Engineer: Our nanobody covers a patch of helices and neighboring loops, mixing charged and nonpolar side chains, on the transcriptional regulator WhiB from Saccharopolyspora.

The target sequence is MRSRVTEFLSSQIERVEPFAEADGWKLLHLVDRRDDRNCADIPVDVFFPAADEFNGRAQRFRLRRQIAEKCKGCPVVDECLAGAVLRGERYGSWGGVAQPDFQELGRLWRRKHAADDEPEVERVGCDATHHGTVSAYANYGCRCPDAREASRSHRAEQRARRKGVA

The starting nanobody is QVQLQESGGGLVQPGGSLRLSCTASESFDNILRMGWYRQISGKERELVARIRIFADKTDYSDSVKGRFTITRDNTKNTVYLQMNSLKRGDTAVYYCNADYATPSSSGEIWGQGTQVTVSS

Predicted starting complex, target first:
């Protein structure tokens, strides 16, 4: 018996399959260049929720609906999802698929297309699309100066938040 | 900004063939999708055939499947629509369309249109 989540993830696999031979990095570049992306004016934290924003059933349901609505009709919604899956993104919501469903989609994709380890995100060589972000540092192992600065700034913000709250 | 240059079209008898060309001023490295729509007189513009550049996926409307073939030449940044077994119902203005994302601009662009008339 298939659950509703299993059927959803199967349909998302079908969105990615046509791109199976594509270069996920190239798709990232194309997506990032489209200024008419639905998410262009939306704070990035919406797509990178903290754990307590999807721990409970109600939080997950709300997040799923929110992400699906925000990405609906985006001119690069399929390229965004497919690119993220092909690159092996480990964090965030992509192409209308919310965290943590996106991470489960990634696991199912790798299993279905399992081979050695070549589907892994290329971990060398930042480019204009992959630098200056926490995602580039965390997900790709990018160690360019901009990615290192983004990671440093993120950790500093987390420390400052702890001091301010605690 | 990307520009599209269309060529081909014209008058042909039922059962005949035509080939349309559309050349982008931009490398296919910066184009997401490219293809043709058509507008039959009195109707809305409809998809005819489209290639997704990075998915190598081709879409055809049901009305042209098996008769029309879209292909591409990456070295010339050109797509071709081979139209075979043409019918009177294929009479329309055919518009090239591209979705692109260059470092300097992005969006959707349409050609000016090419008349195809199928008449005996």

Analyst: Numbering is sequential along each chain, without an antibody scheme. All structures and effects here are computed predictions about the interface, not measurements.

Engineer: What does A101D do? In the binder's CDR3, Ala101 rests against target Leu30, Arg33 and Arg34 and makes a backbone hydrogen bond to that Arg33.

Analyst: Predicted affinity falls sharply, and no reliable complex emerges. Despite the nearby arginines, the pocket probably cannot accommodate a larger, charged group beside Leu30.

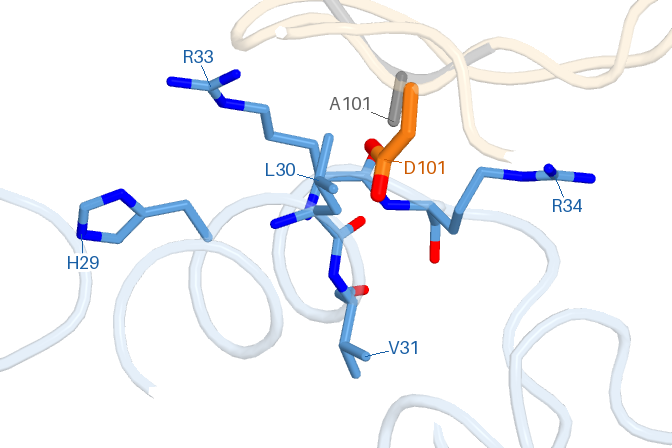
A101D overlaid on the earlier pose near target Leu30, Arg33 and Arg34, with the old side chain gray, the new orange and target residues blue. Here and below, any dashes link polar atoms that lie close in one sampled model; the description keeps to bonds found in a majority of the models.

Engineer: What about R33P with G107A? The binder's Arg33, in CDR1, hydrogen-bonds to the target's Pro75 backbone and pairs with Glu79, but sits near like-charged Arg34. Binder Gly107 grazes Arg34.

Analyst: The calculation strongly disfavors them and leaves the placement uncertain. Proline cannot donate that hydrogen bond, though either replacement could be responsible.

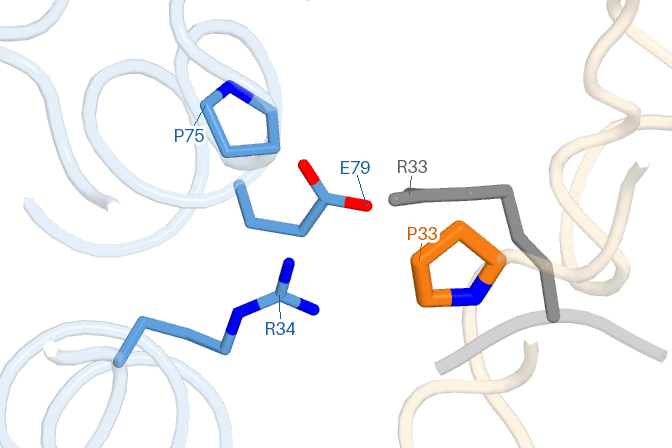
R33P beside target Arg34, Pro75 and Glu79.

Engineer: And L32P with S106D? Binder Leu32 lies against target Leu30, Arg34 and Glu79. Binder Ser106 touches Arg34 and hydrogen-bonds to the target's Arg33 backbone.

Analyst: This candidate underperforms badly in silico, with no dependable binding mode. Proline may distort CDR1, or aspartate may fail to replace serine's donor hydroxyl.

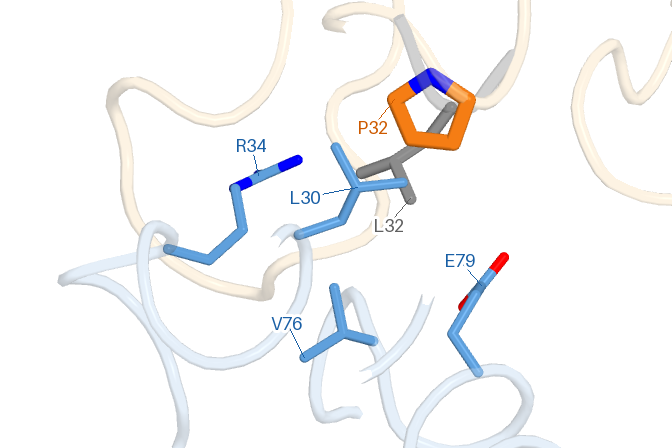
L32P overlaid on the earlier pose among target Leu30, Arg34, Val76 and Glu79.

Engineer: Take R33K alone, replacing the binder arginine that contacts target Pro75 and Glu79 near Arg34.

Analyst: It is predicted to bind more tightly and becomes the incumbent. Lysine keeps the Pro75 hydrogen bond, losing both the Glu79 salt bridge and the close approach to Arg34. Binder Arg52 also settles against target Asp78. Less repulsion plausibly outweighs the lost pairing.

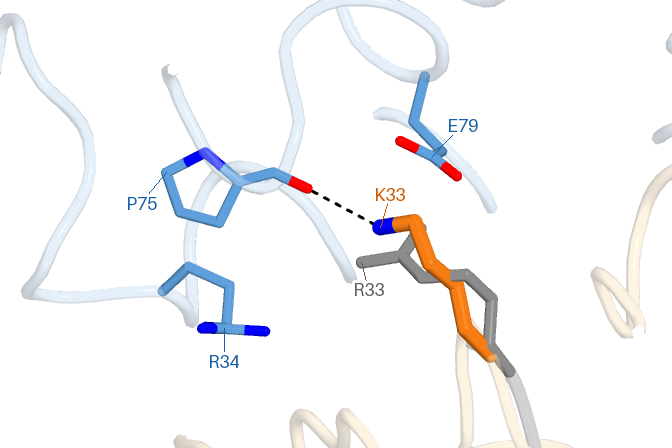
R33K beside target Arg34, Pro75 and Glu79.

Engineer: Now I31F with F54H? Binder Ile31 has no consistent target contact, while Phe54, in CDR2, lies across target Lys26, Leu27 and Leu30.

Analyst: Predicted affinity rises, so both carry forward. His54 keeps all three neighbors and Phe31 brushes Leu30, although binder Ser106 loses a hydrogen bond to the target's Asp35 backbone. A smaller, more polar ring may suit this partly charged patch, but neither replacement is isolated.

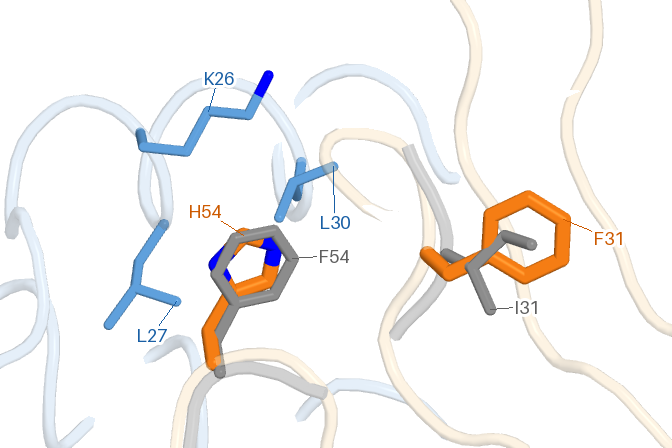
F54H and I31F near target Lys26, Leu27 and Leu30.

Engineer: How about F28L with N30D? Binder Phe28 makes no lasting target contact, and Asn30 hydrogen-bonds to target Arg33.

Analyst: The pair outperforms in silico and joins the incumbent. Asp30 forms salt bridges with target Lys26 and Arg33, while Leu28 stays off the interface. A negative charge between two positive ones is the likely benefit, though Leu28 could contribute indirectly.

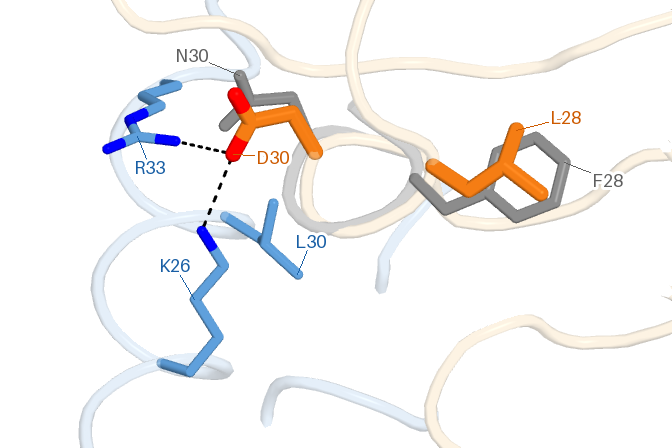
N30D and F28L near target Lys26, Leu30 and Arg33, with the old binder overlaid on the new pose.

Engineer: What happens with Y100W? Binder Tyr100 only skims target Arg34.

Analyst: The candidate is predicted to bind much more weakly. Tryptophan skims Arg34 too, and binder Asp99 even gains a salt bridge to it, so the contacts don't explain the drop.

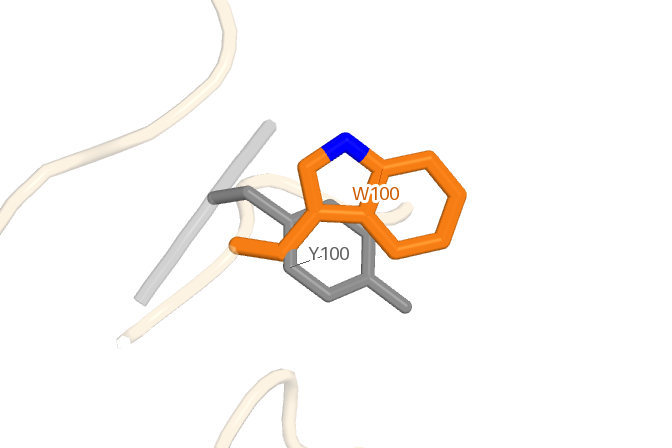
Y100W, with no target residue close enough to draw.

Engineer: Consider H54T with S104E. Binder His54 covers target Lys26, Leu27 and Leu30, and Ser104 has no regular partner.

Analyst: The calculation disfavors this pair. Thr54 touches Leu27 and hydrogen-bonds to target Glu79 but leaves Lys26 and Leu30, while Glu104 finds no partner. Binder Arg52 gains target Phe19, but Asp30 loses Lys26, and Leu32 loses Leu30 and Arg34. Removing the ring may loosen the surrounding fit.

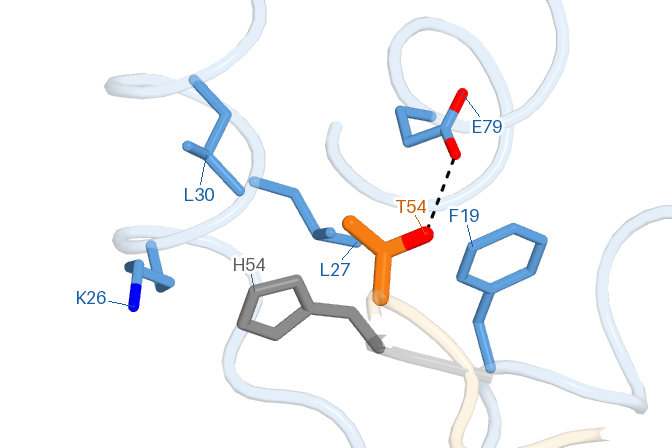
H54T among target Phe19, Lys26, Leu27, Leu30 and Glu79.

Engineer: And L32F? In the incumbent, Leu32 nestles among target Leu30, Arg34, Val76 and Glu79.

Analyst: Predicted affinity falls. Phenylalanine keeps those neighbors and adds target Val31, and polar contacts appear elsewhere, but binder Ala101 comes away from Arg34. The ring may crowd a space that leucine already fills.

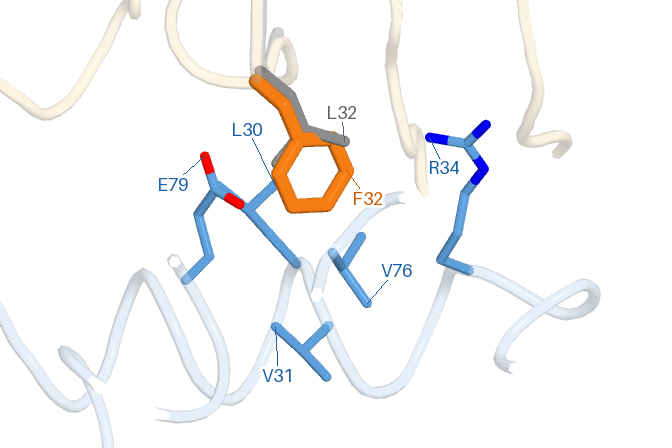
L32F among target Leu30, Val31, Arg34, Val76 and Glu79.

Engineer: What of D56T with D99A? Binder Asp56 shares a backbone hydrogen bond with target Pro18. Asp99, salt-bridged to target Arg34 at the start, now just brushes it.

Analyst: They underperform by a wide margin in silico. Both contacts persist, but binder Asp30 loses its bridge to target Lys26. Removing two negative charges may weaken attraction to the target's basic residues.

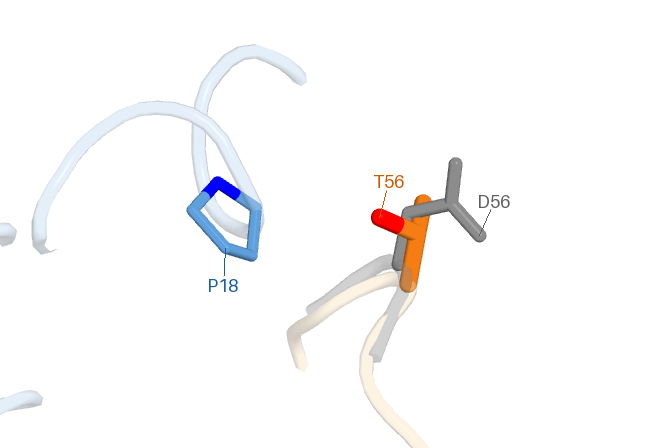
D56T beside target Pro18.

Engineer: Suppose we combine F31V and L32Y. Binder Phe31 grazes target Leu30, and Leu32 sits among Leu30, Arg34, Val76 and Glu79.

Analyst: The combination is heavily disfavored by the calculation, and its docking is unresolved. Tyrosine may overfill the site, as phenylalanine seems to, but Val31 could share the blame.

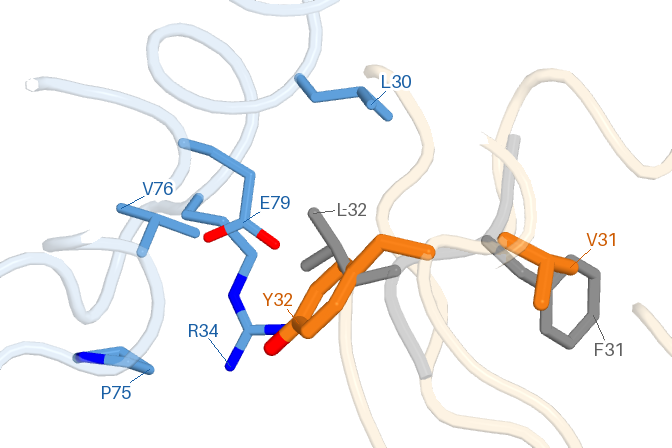
L32Y and F31V near target Leu30, Arg34, Pro75, Val76 and Glu79.

Engineer: What about D99S alone, given binder Asp99's light touch on target Arg34?

Analyst: Predicted affinity drops steeply. Serine retains that touch, but binder Ser106 loses its hold on target Arg33 and Arg34. Since the alanine candidate also suffers, aspartate may help organize CDR3 or attract Arg34 without a steady bridge.

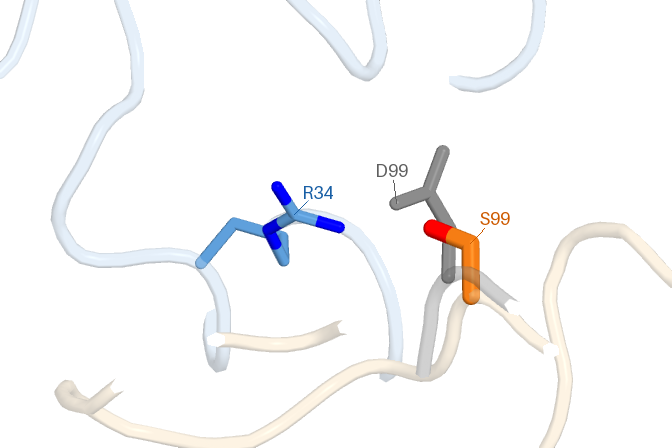
D99S beside target Arg34.

Engineer: And S106A with G107F? Binder Ser106 bonds to the target's Arg33 backbone and leans on Arg34, which Gly107 hardly reaches.

Analyst: This candidate is expected to bind far more weakly. Phe107 meets target Arg34 and Asp36, but Ala106 disengages. Binder Asp29, Leu32 and Arg52 lose contacts with Lys26, Val76 and Asp78, respectively. The new packing apparently cannot compensate.

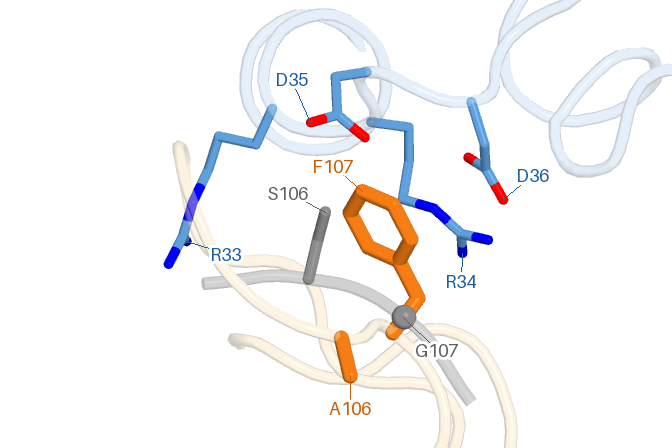
G107F and S106A near target Arg33, Arg34, Asp35 and Asp36.

Engineer: Where do R52E and A101L lead? Binder Arg52 forms salt bridges with target Asp78 and Glu79, and Ala101 tucks against Leu30, Arg33 and Arg34.

Analyst: To severe underperformance in silico, without a trustworthy pose. Glutamate would face two acids, and leucine would add bulk where aspartate also fares poorly. Either might suffice.

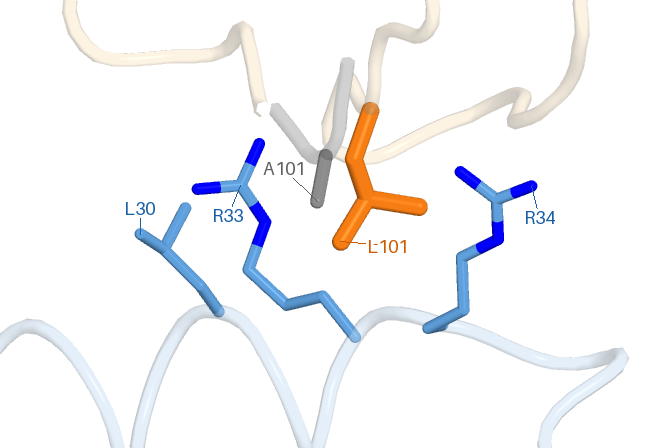
A101L beside target Leu30, Arg33 and Arg34.

Engineer: How does D30E fare? Binder Asp30 bridges target Lys26 and Arg33.

Analyst: It is predicted to bind much more weakly. Both bridges survive, yet binder Ala101 loses target Leu30 and Arg33, and Arg52 no longer packs against Asp78. The extra methylene probably nudges the binder out of its close fit.

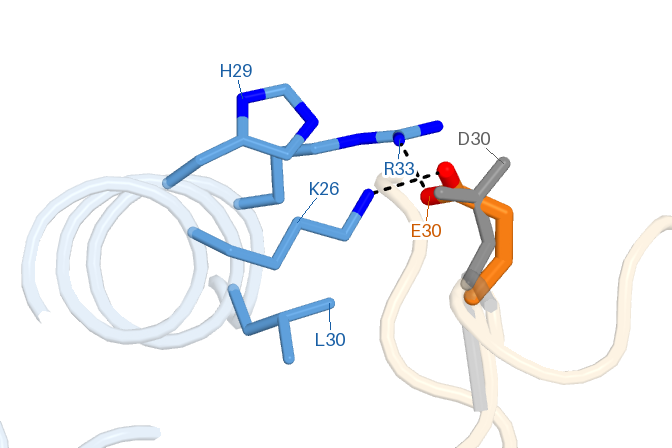
D30E among target Lys26, His29, Leu30 and Arg33.

Engineer: What about H54Y with T102D? Binder His54 rests on target Lys26, Leu27 and Leu30, and Thr102 grazes target Arg33.

Analyst: The calculation strongly disfavors them and yields no convincing arrangement. Phenylalanine fits at 54, so tyrosine's hydroxyl or the new charge at 102 may be the obstacle.

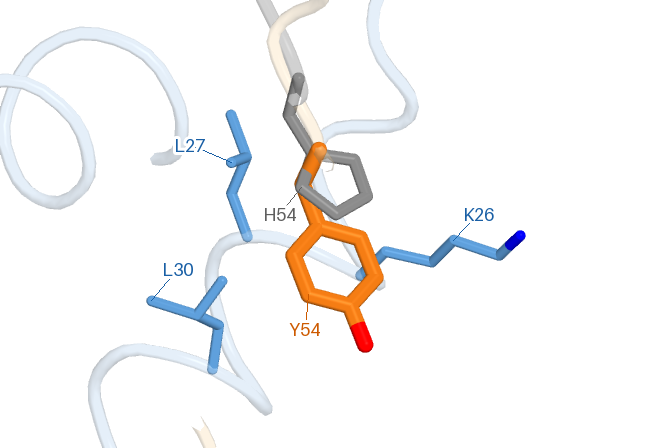
H54Y beside target Lys26, Leu27 and Leu30.

Engineer: And K57R with S106R? Binder Lys57 skims target Pro18, while Ser106 holds the target's Arg33 backbone and touches Arg34.

Analyst: Predicted affinity falls a long way. Arg57 still skims Pro18, but Arg106 loses the hydrogen bond and approaches Arg34, suggesting repulsion. Binder Asp29 also trades its salt bridge with target Lys26 for a backbone hydrogen bond.

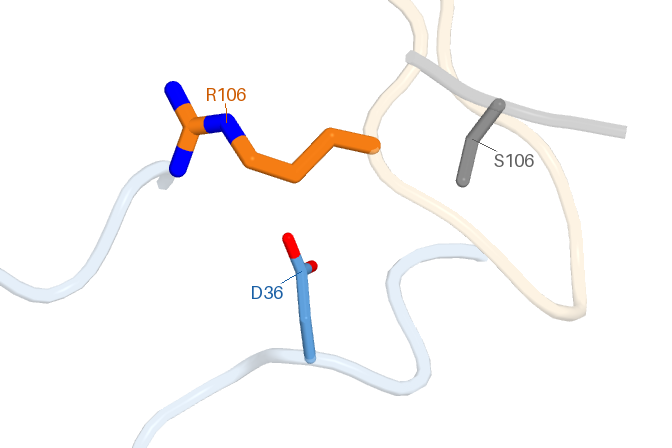
S106R near target Asp36, with the old binder overlaid on the new pose.

Engineer: Which design comes out best overall?

Analyst: The incumbent carrying F28L, N30D, I31F, R33K and F54H. It is predicted to bind far more tightly than the start, with a confidently modelled interface.

Its sequence is QVQLQESGGGLVQPGGSLRLSCTASESLDDFLKMGWYRQISGKERELVARIRIHADKTDYSDSVKGRFTITRDNTKNTVYLQMNSLKRGDTAVYYCNADYATPSSSGEIWGQGTQVTVSS

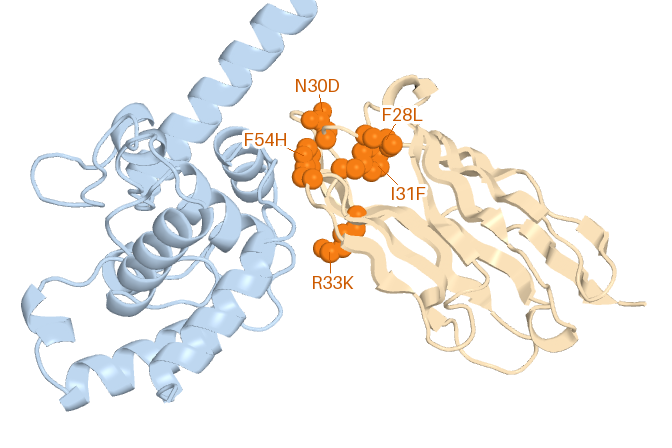
The final complex, with the target pale blue, the binder pale orange and side chains that differ from the start as orange spheres.

Engineer: So what does this target want from a binder?

Analyst: The predictions favor matched charges around a snug center. Binder Asp29 and Asp30 meet target Lys26, with Asp30 also reaching Arg33. Binder Arg52 pairs with Asp78 and Glu79, and Lys33 bonds to the Pro75 backbone. Around target Leu30, the binder does best with leucine at 32, alanine at 101 and a modest ring at 54. Ser106 supplies a hydrogen bond, and Asp99 and Tyr100 are worth keeping despite their faint contacts.

The predictions argue against extra bulk at 32 or 101, a longer acid at 30 and positive charge crowding target Arg34. Proline in CDR1 also looks risky, though it appears only alongside other replacements. An added contact is a poor guide when the surrounding fit loosens.